Student: The target is a fibronectin type III-like domain-containing protein from Streptomyces, with this sequence: MSATPDSVTVRVRNTGSRPGSDTVQIYLAPAPAPDAPERPARWLAGFARVTAAPGGSVEVTVPVEARAYQVWDEEAYGWKTVPGTYEVQAARSLADVRATTTVDITA

The starting design is an 84-residue minibinder: NDDDEEEEELLKRYMKIFLLKVIKALKLKETRSDDEESEKEKQKALNEIRLLINDFRAKSPSHIEIFNIMEEILASLINYVLNN

Structure prediction before any mutation:
Amino acid sequence: MSATPDSVTVRVRNTGSRPGSDTVQIYLAPAPAPDAPERPARWLAGFARVTAAPGGSVEVTVPVEARAYQVWDEEAYGWKTVPGTYEVQAARSLADVRATTTVDITA
Amino acid sequence: NDDDEEEEELLKRYMKIFLLKVIKALKLKETRSDDEESEKEKQKALNEIRLLINDFRAKSPSHIEIFNIMEEILASLINYVLNN
Repeated sequence: MSATPDSVTVRVRNTGSRPGSDTVQIYLAPAPAPDAPERPARWLAGFARVTAAPGGSVEVTVPVEARAYQVWDEEAYGWKTVPGTYEVQAARSLADVRATTTVDITA
Repeated sequence: NDDDEEEEELLKRYMKIFLLKVIKALKLKETRSDDEESEKEKQKALNEIRLLINDFRAKSPSHIEIFNIMEEILASLINYVLNN
């Protein structure tokens, strides 16, 4: 698993004996920071459906738009990127995280 | 409490749109087509829900608990609509 601010790449293996499809969900979880605005602990940044042959694997790249790192700044009347470290979680559901990495976001 | 009333109306508007988009995604699942066009429509519909929720997250920090519920629903919906 690797990530940049613009995308997340995940390798998915089918360890079973049948062809199958699955869904990869990408969550962002900001690292705690005292100056950051109040936000949920994590949110869905993207998803993709993947299929792989039995015993095979596939790499999938999920794009992440800039809005995933932004909040609305009422005083500036515009979108503001929140800089910091974000944990990137590759999961099958909210409760089933399979891999993590980090990205550093600069303003 | 005009501020509370405006926040409630904003929440109601987002929730209505969210529910209508969830219904659209469920209807697309019912077609049971596996062709490329049907799959693209399903993913587009789900992505529209994701973008709506993300917009809600970014603009309404006072409703984190409602956002978490919407995210839980979307995560389940993605798995239901896209997986067989």

Where do they meet?

Tutor: The binder's second and third helices lie across the target's strands, covering W43, L44 and F47. Around these sit the target's E38, P40, R49, E65, R67, W72, W79 and L94. All structures and outcomes here come from computation, with no experimental measurement. Each mutant is compared with the template, the best design up to that point.

Student: The binder's L82, in helix 3, rests against the target's F47 and R49. What does L82->F do?

Tutor: Predicted binding is about the same, so the template stays. The ring keeps those contacts and the backbone hydrogen bond to R49, and also reaches the target's T23. Small gains and losses nearby may cancel out.

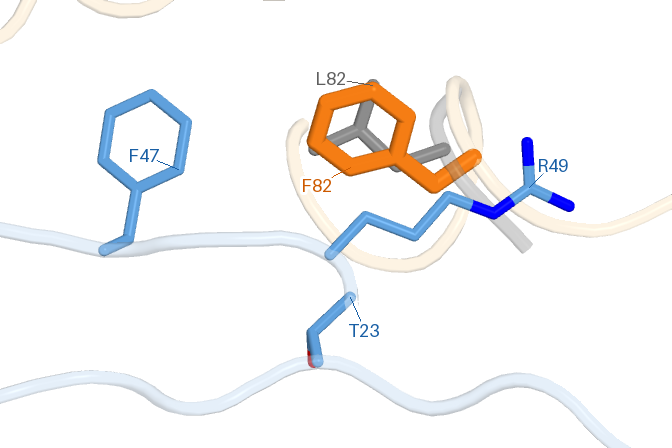
Close-up of L82->F with the target's T23, F47 and R49, the old side chain in gray, the new one in orange and target residues in blue. Only one of the repeated predictions is pictured each time, with dashes for its possible hydrogen bonds; the text counts only contacts that most of the models share.

Student: The binder's F67 lies against the target's P40 and W43. What about F67->R?

Tutor: This mutant is predicted to bind worse. Arginine only grazes P40 and leaves W43, while the binder's R57 loses its hydrogen bonds to the target backbone. A flexible, charged chain probably fits these rings less well than phenylalanine does.

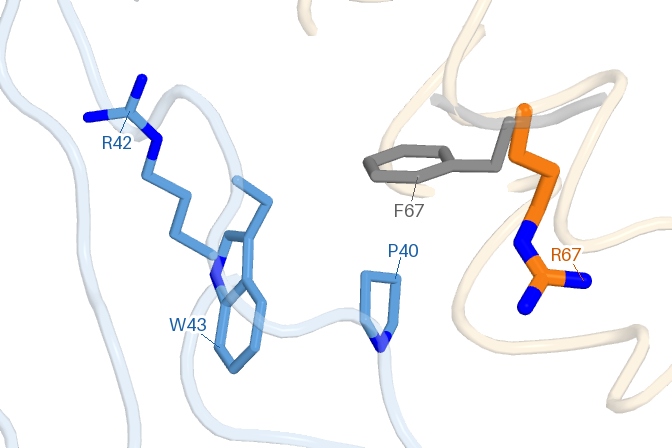
F67->R beside the target's P40, R42 and W43.

Student: The binder's Q43, in helix 2, just brushes the target's F47 and R49. And Q43->E?

Tutor: Predicted affinity hardly moves. Glutamate stays just as peripheral and forms no salt bridge with R49, which may be why its charge brings nothing.

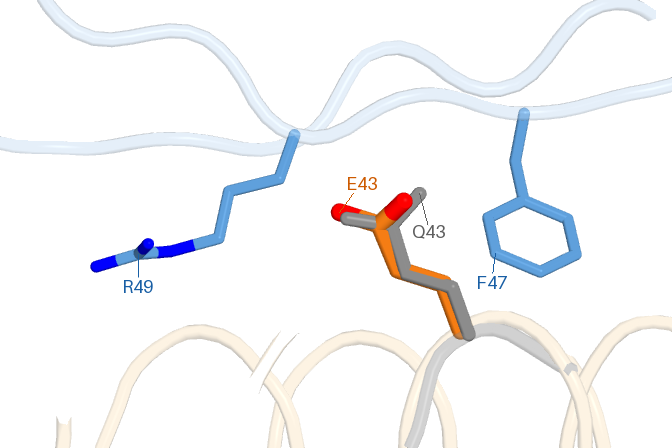
Q43->E with the target's F47 and R49.

Student: One turn along, the binder's N47 touches the target's F47. How does N47->Y fare?

Tutor: Computed binding goes down. Tyrosine gives up F47 to contact the target's E65 and hydrogen-bond with it. That new bond apparently does not make up for placing a bulky ring here.

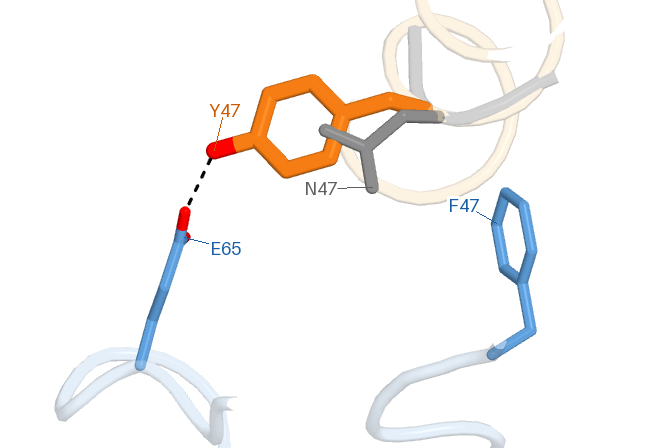
N47->Y with the target's F47 and E65.

Student: Back at the binder's F67, against the target's P40 and W43, what happens with F67->Y?

Tutor: Predicted binding is weaker. Tyrosine touches the same residues, so the contacts do not explain it. Since arginine also loses out, this spot may disfavor polar groups, even a hydroxyl.

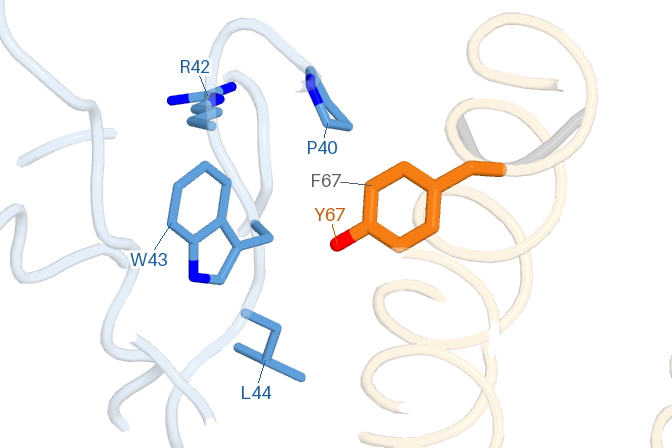
F67->Y among the target's P40, R42, W43 and L44.

Student: The binder's K59 lies along the target's W72 and W79. What comes of K59->Q?

Tutor: There is no real change in predicted affinity. The shorter glutamine keeps W79 and lets go of W72, suggesting that neither the charge nor that side-chain contact is essential.

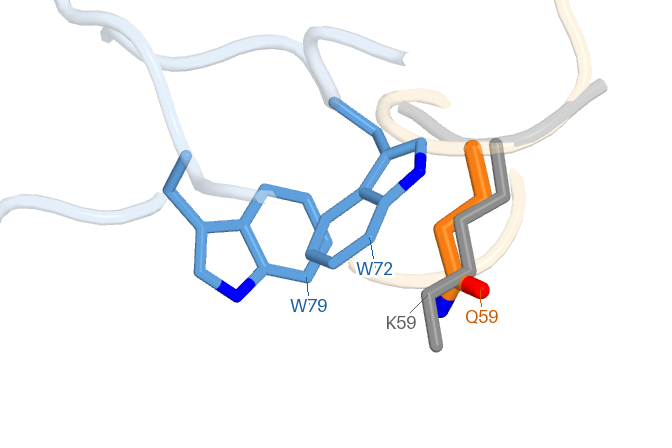
K59->Q with the target's W72 and W79.

Student: And K59->M, against the same tryptophans?

Tutor: Computed binding holds level, and the template keeps lysine. Methionine touches both rings, probably doing much what lysine's hydrocarbon stem already does.

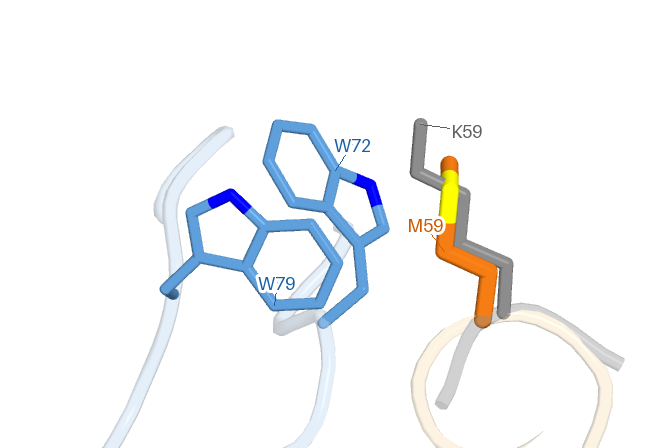
K59->M with the target's W72 and W79.

Student: What if the binder's N47, next to the target's F47, becomes hydrophobic through N47->L?

Tutor: Predicted affinity falls. Leucine makes only glancing contact with F47, and farther off the binder's I64 loses the target's R39. As with tyrosine, the substitution may add nonpolar bulk where it cannot be well buried.

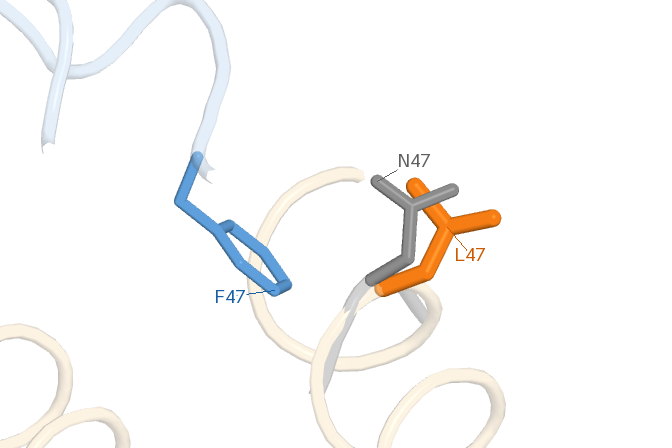
N47->L beside the target's F47.

Student: Does a positive charge at that F47 contact, N47->K, make a difference?

Tutor: The mutant is predicted to bind about as well as the template. Lysine merely skims the target's F47 and E65, so losing close contact with F47 cannot alone explain the other results here. The position seems to accept a flexible, polar chain more readily than a bulky nonpolar one.

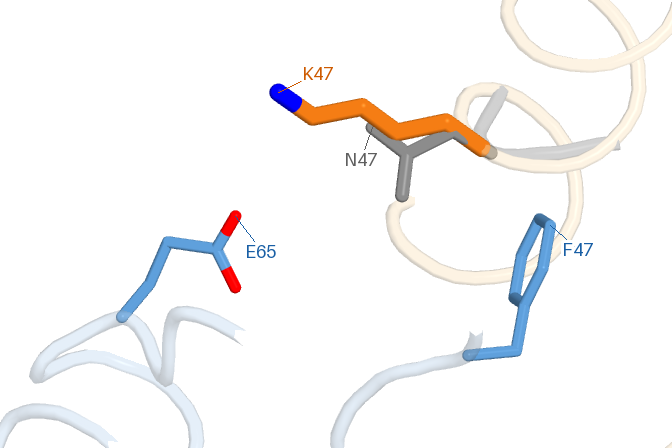
N47->K with the target's F47 and E65.

Student: The binder's I64, in helix 3, meets the target's loop at E38, R39 and P40. What does I64->F give?

Tutor: Predicted binding is essentially unchanged. Phenylalanine covers the same stretch, so the loop appears to have room for a ring without rewarding it.

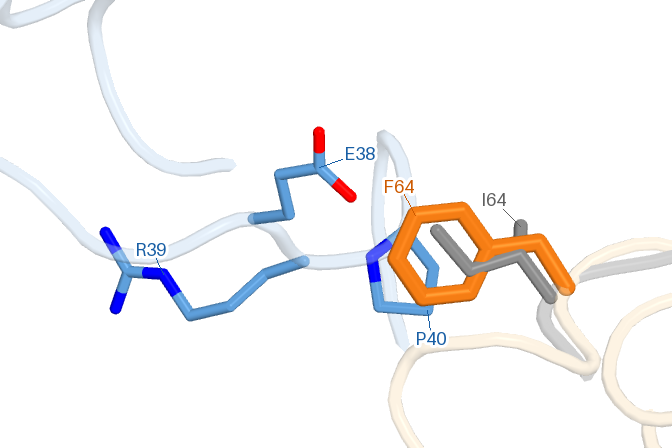
I64->F against the target's E38, R39 and P40.

Student: The binder's E9, in helix 1, has no lasting contact with the target. What about E9->K?

Tutor: Computed binding stays where it is. Lysine makes no lasting contact either, so the charge reversal is probably too remote to matter.

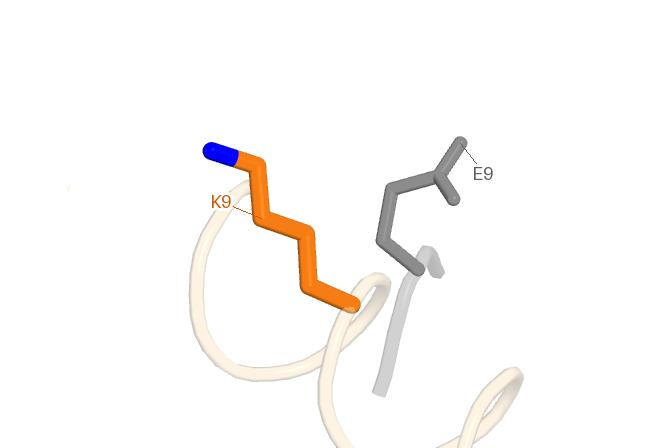
E9->K, with no target residue close enough to be drawn.

Student: The binder's A58, in helix 2, touches the target's V71 and W79, and its backbone hydrogen-bonds to that of W72. What follows from A58->G?

Tutor: Predicted affinity rises, and this mutant becomes the template. Glycine loses the V71 and W79 contacts but keeps the backbone bond. The methyl group may have crowded the site, or glycine's flexibility may let the backbones pair more comfortably.

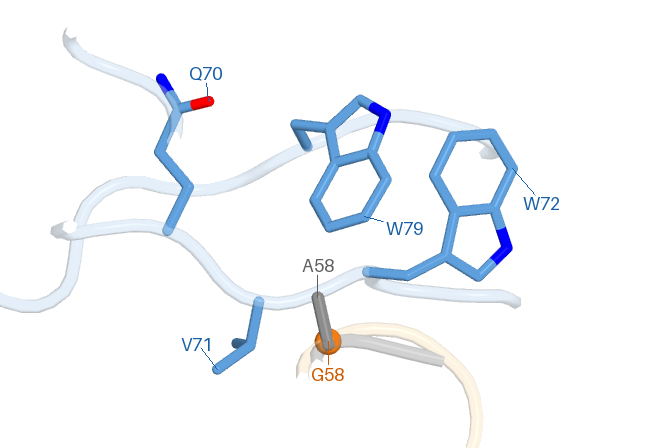
A58->G with the target's Q70, V71, W72 and W79.

Student: Now I64->S, F67->Y and A75->P come together. The binder's I64 meets the target's E38 to P40, F67 meets P40 and W43, and A75 touches L94 with a backbone bond to Q25. What is the result?

Tutor: The combination is predicted to bind worse. Serine leaves the loop, tyrosine loses W43, and proline keeps the Q25 bond but loses L94. The binder's R57 also loses hydrogen bonds to the target backbone. F67->Y is already unfavorable alone, and proline can distort a helix, but their shares cannot be separated here.

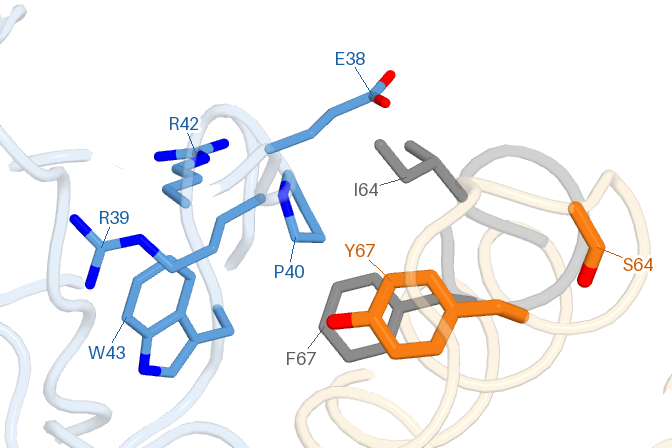
F67->Y and I64->S with the target's E38, R39, P40, R42 and W43.

Student: The binder's E39, in helix 2, forms a salt bridge with the target's R49. What does E39->L do?

Tutor: Predicted binding is stronger, so L39 joins G58 in the template. Leucine lies against R49 with no salt bridge. Arginine has a long hydrocarbon stem, and covering it may be worth more than a charge pair competing with water.

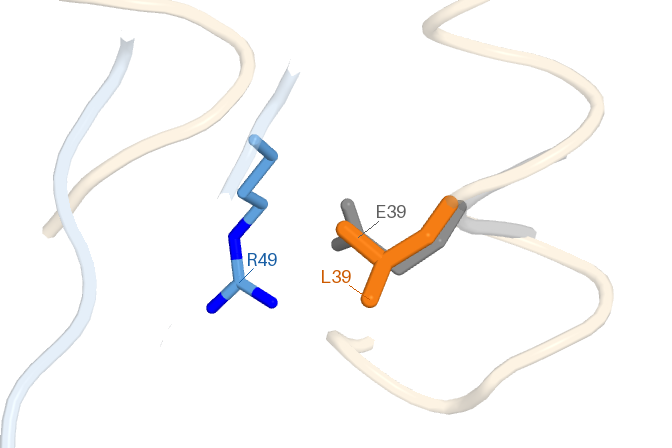
E39->L beside the target's R49.

Student: The binder's N47 still touches the target's F47. How does N47->K do on this template?

Tutor: Again, predicted affinity scarcely shifts, and asparagine stays. Lysine has only slight contact with the target's F47 and E65, consistent with being tolerated and adding little.

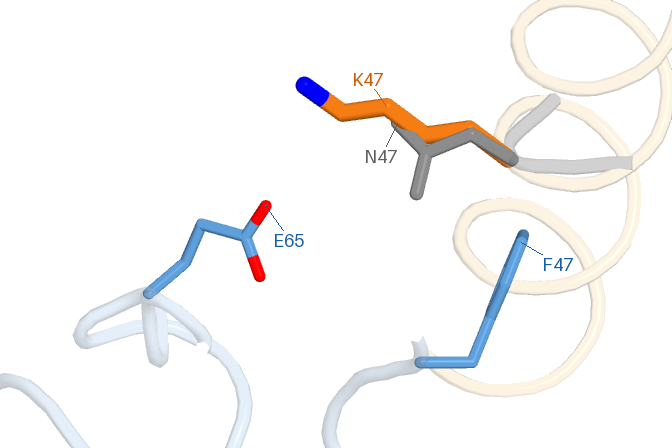
N47->K on the updated template, with the target's F47 and E65.

Student: What about I17->K, L39->R and R50->K together? The binder's I17 is away from the interface, and L39 touches the target's R49. R50 spans the target's L44 to F47, hydrogen-bonding to the A45 backbone and pairing with E65.

Tutor: Computed binding goes down. K17 remains out of contact, while the new R39 puts a positive charge beside the target's R49. K50 keeps L44 and F47 but loses both the backbone bond and the salt bridge. Repulsion and these lost bonds are both plausible causes, though neither is isolated.

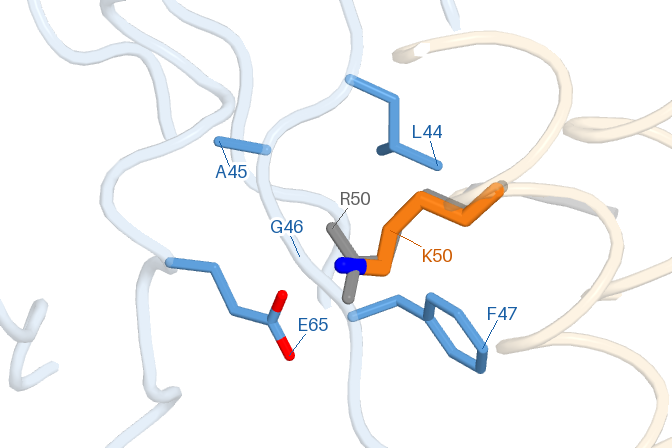
R50->K with the target's L44, A45, G46, F47 and E65.

Student: The binder's L51 only just reaches the target's E65. Does L51->I matter?

Tutor: Predicted binding is much the same. Isoleucine is equally marginal, so its shape probably counts for little, although the neighboring R50 loses touch with the target's G46.

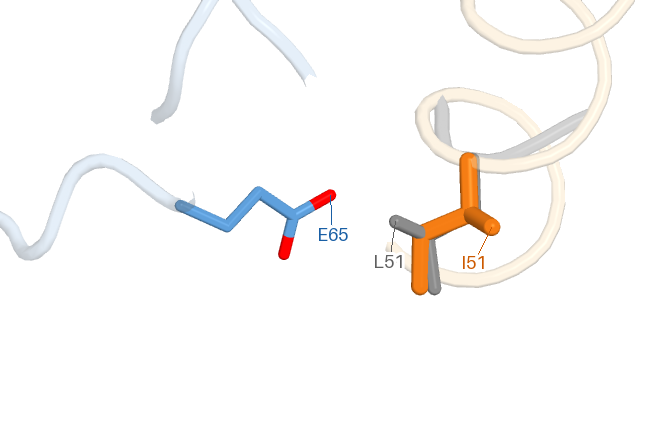
L51->I near the target's E65.

Student: How do N54->D, D55->Y and L82->W fare together? The binder's N54 hydrogen-bonds to the backbone of the target's R67, and D55 forms a salt bridge with that arginine and touches W79. L82 meets the target's T23, F47 and R49.

Tutor: Predicted affinity falls sharply. D54 still touches R67 but loses the hydrogen bond, as aspartate lacks asparagine's donor group. Y55 keeps W79 without the salt bridge. W82 trades T23 for the target's A48 and loses its backbone bond to R49. Losing these polar links together may explain the drop, but no single substitution can be blamed.

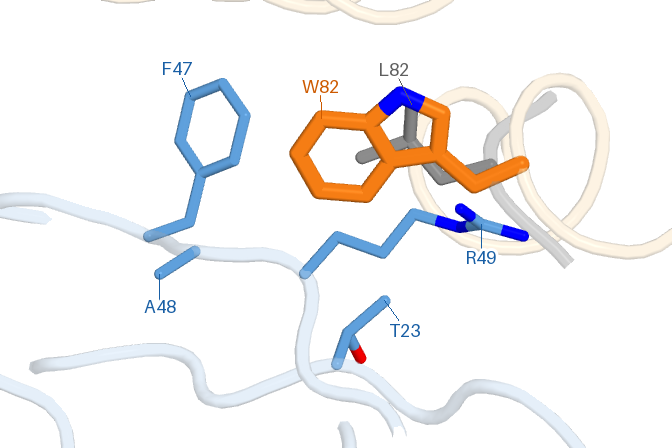
L82->W with the target's T23, F47, A48 and R49.

Student: And N47->K with I64->R and E71->Q? The binder's N47 touches the target's F47, and I64 meets the E38 to P40 loop. E71 lies against the target's W43 and L44, hydrogen-bonding to the L44 backbone.

Tutor: This mutant is predicted to bind better and becomes the template. R64 keeps the loop contacts and adds a salt bridge with E38. Q71 touches the target's Y27, W43 and L94 and hydrogen-bonds to the backbones of both R42 and L44, which may reflect an amide's ability to donate as well as accept. The binder's N79 also swaps the target's T23 for Q25 as a bonding partner. K47 remains peripheral and is neutral alone, so the gain likely comes from R64, Q71 or both.

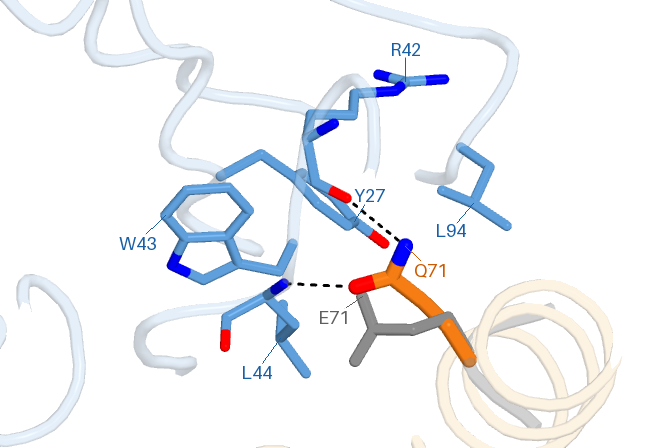
E71->Q with the target's Y27, R42, W43, L44 and L94.

Student: Which design is best overall?

Tutor: That one, carrying E39->L, N47->K, A58->G, I64->R and E71->Q. It is predicted to bind far better than the starting design, with a confidently modelled interface. Its sequence is: NDDDEEEEELLKRYMKIFLLKVIKALKLKETRSDDEESLKEKQKALKEIRLLINDFRGKSPSHREIFNIMQEILASLINYVLNN

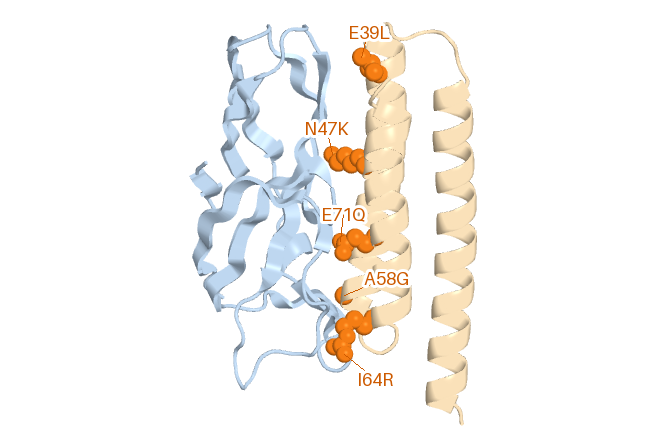
The whole final complex, with the target in pale blue, the binder in pale orange and side chains that differ from the start as orange spheres.

Student: So what does this target want from a binder?

Tutor: The predictions favor a nonpolar center, with the binder's F67 against the target's P40 and W43, and L46, L74, I78 and L82 covering its L44 and F47. Around that, they favor polar links, many to the target's backbone. The binder's R50 bonds to A45 and E65, N54 and D55 hold R67, and R57 reaches R67, A68 and Q70, though none of these binder residues is changed alone.

They also favor glycine at binder position 58, where the backbones meet, and leucine at 39 against the target's R49. Arginine at 64 and glutamine at 71 are favored as part of a combination. Binder positions 43, 51 and 59 seem tolerant of the substitutions tried.

The predictions argue against arginine or tyrosine at binder position 67, and leucine or tyrosine at 47. Less certainly, since these come only in groups, they argue against a positive charge facing the target's R49, proline within helix 3, and removing the polar links at 50, 54 and 55.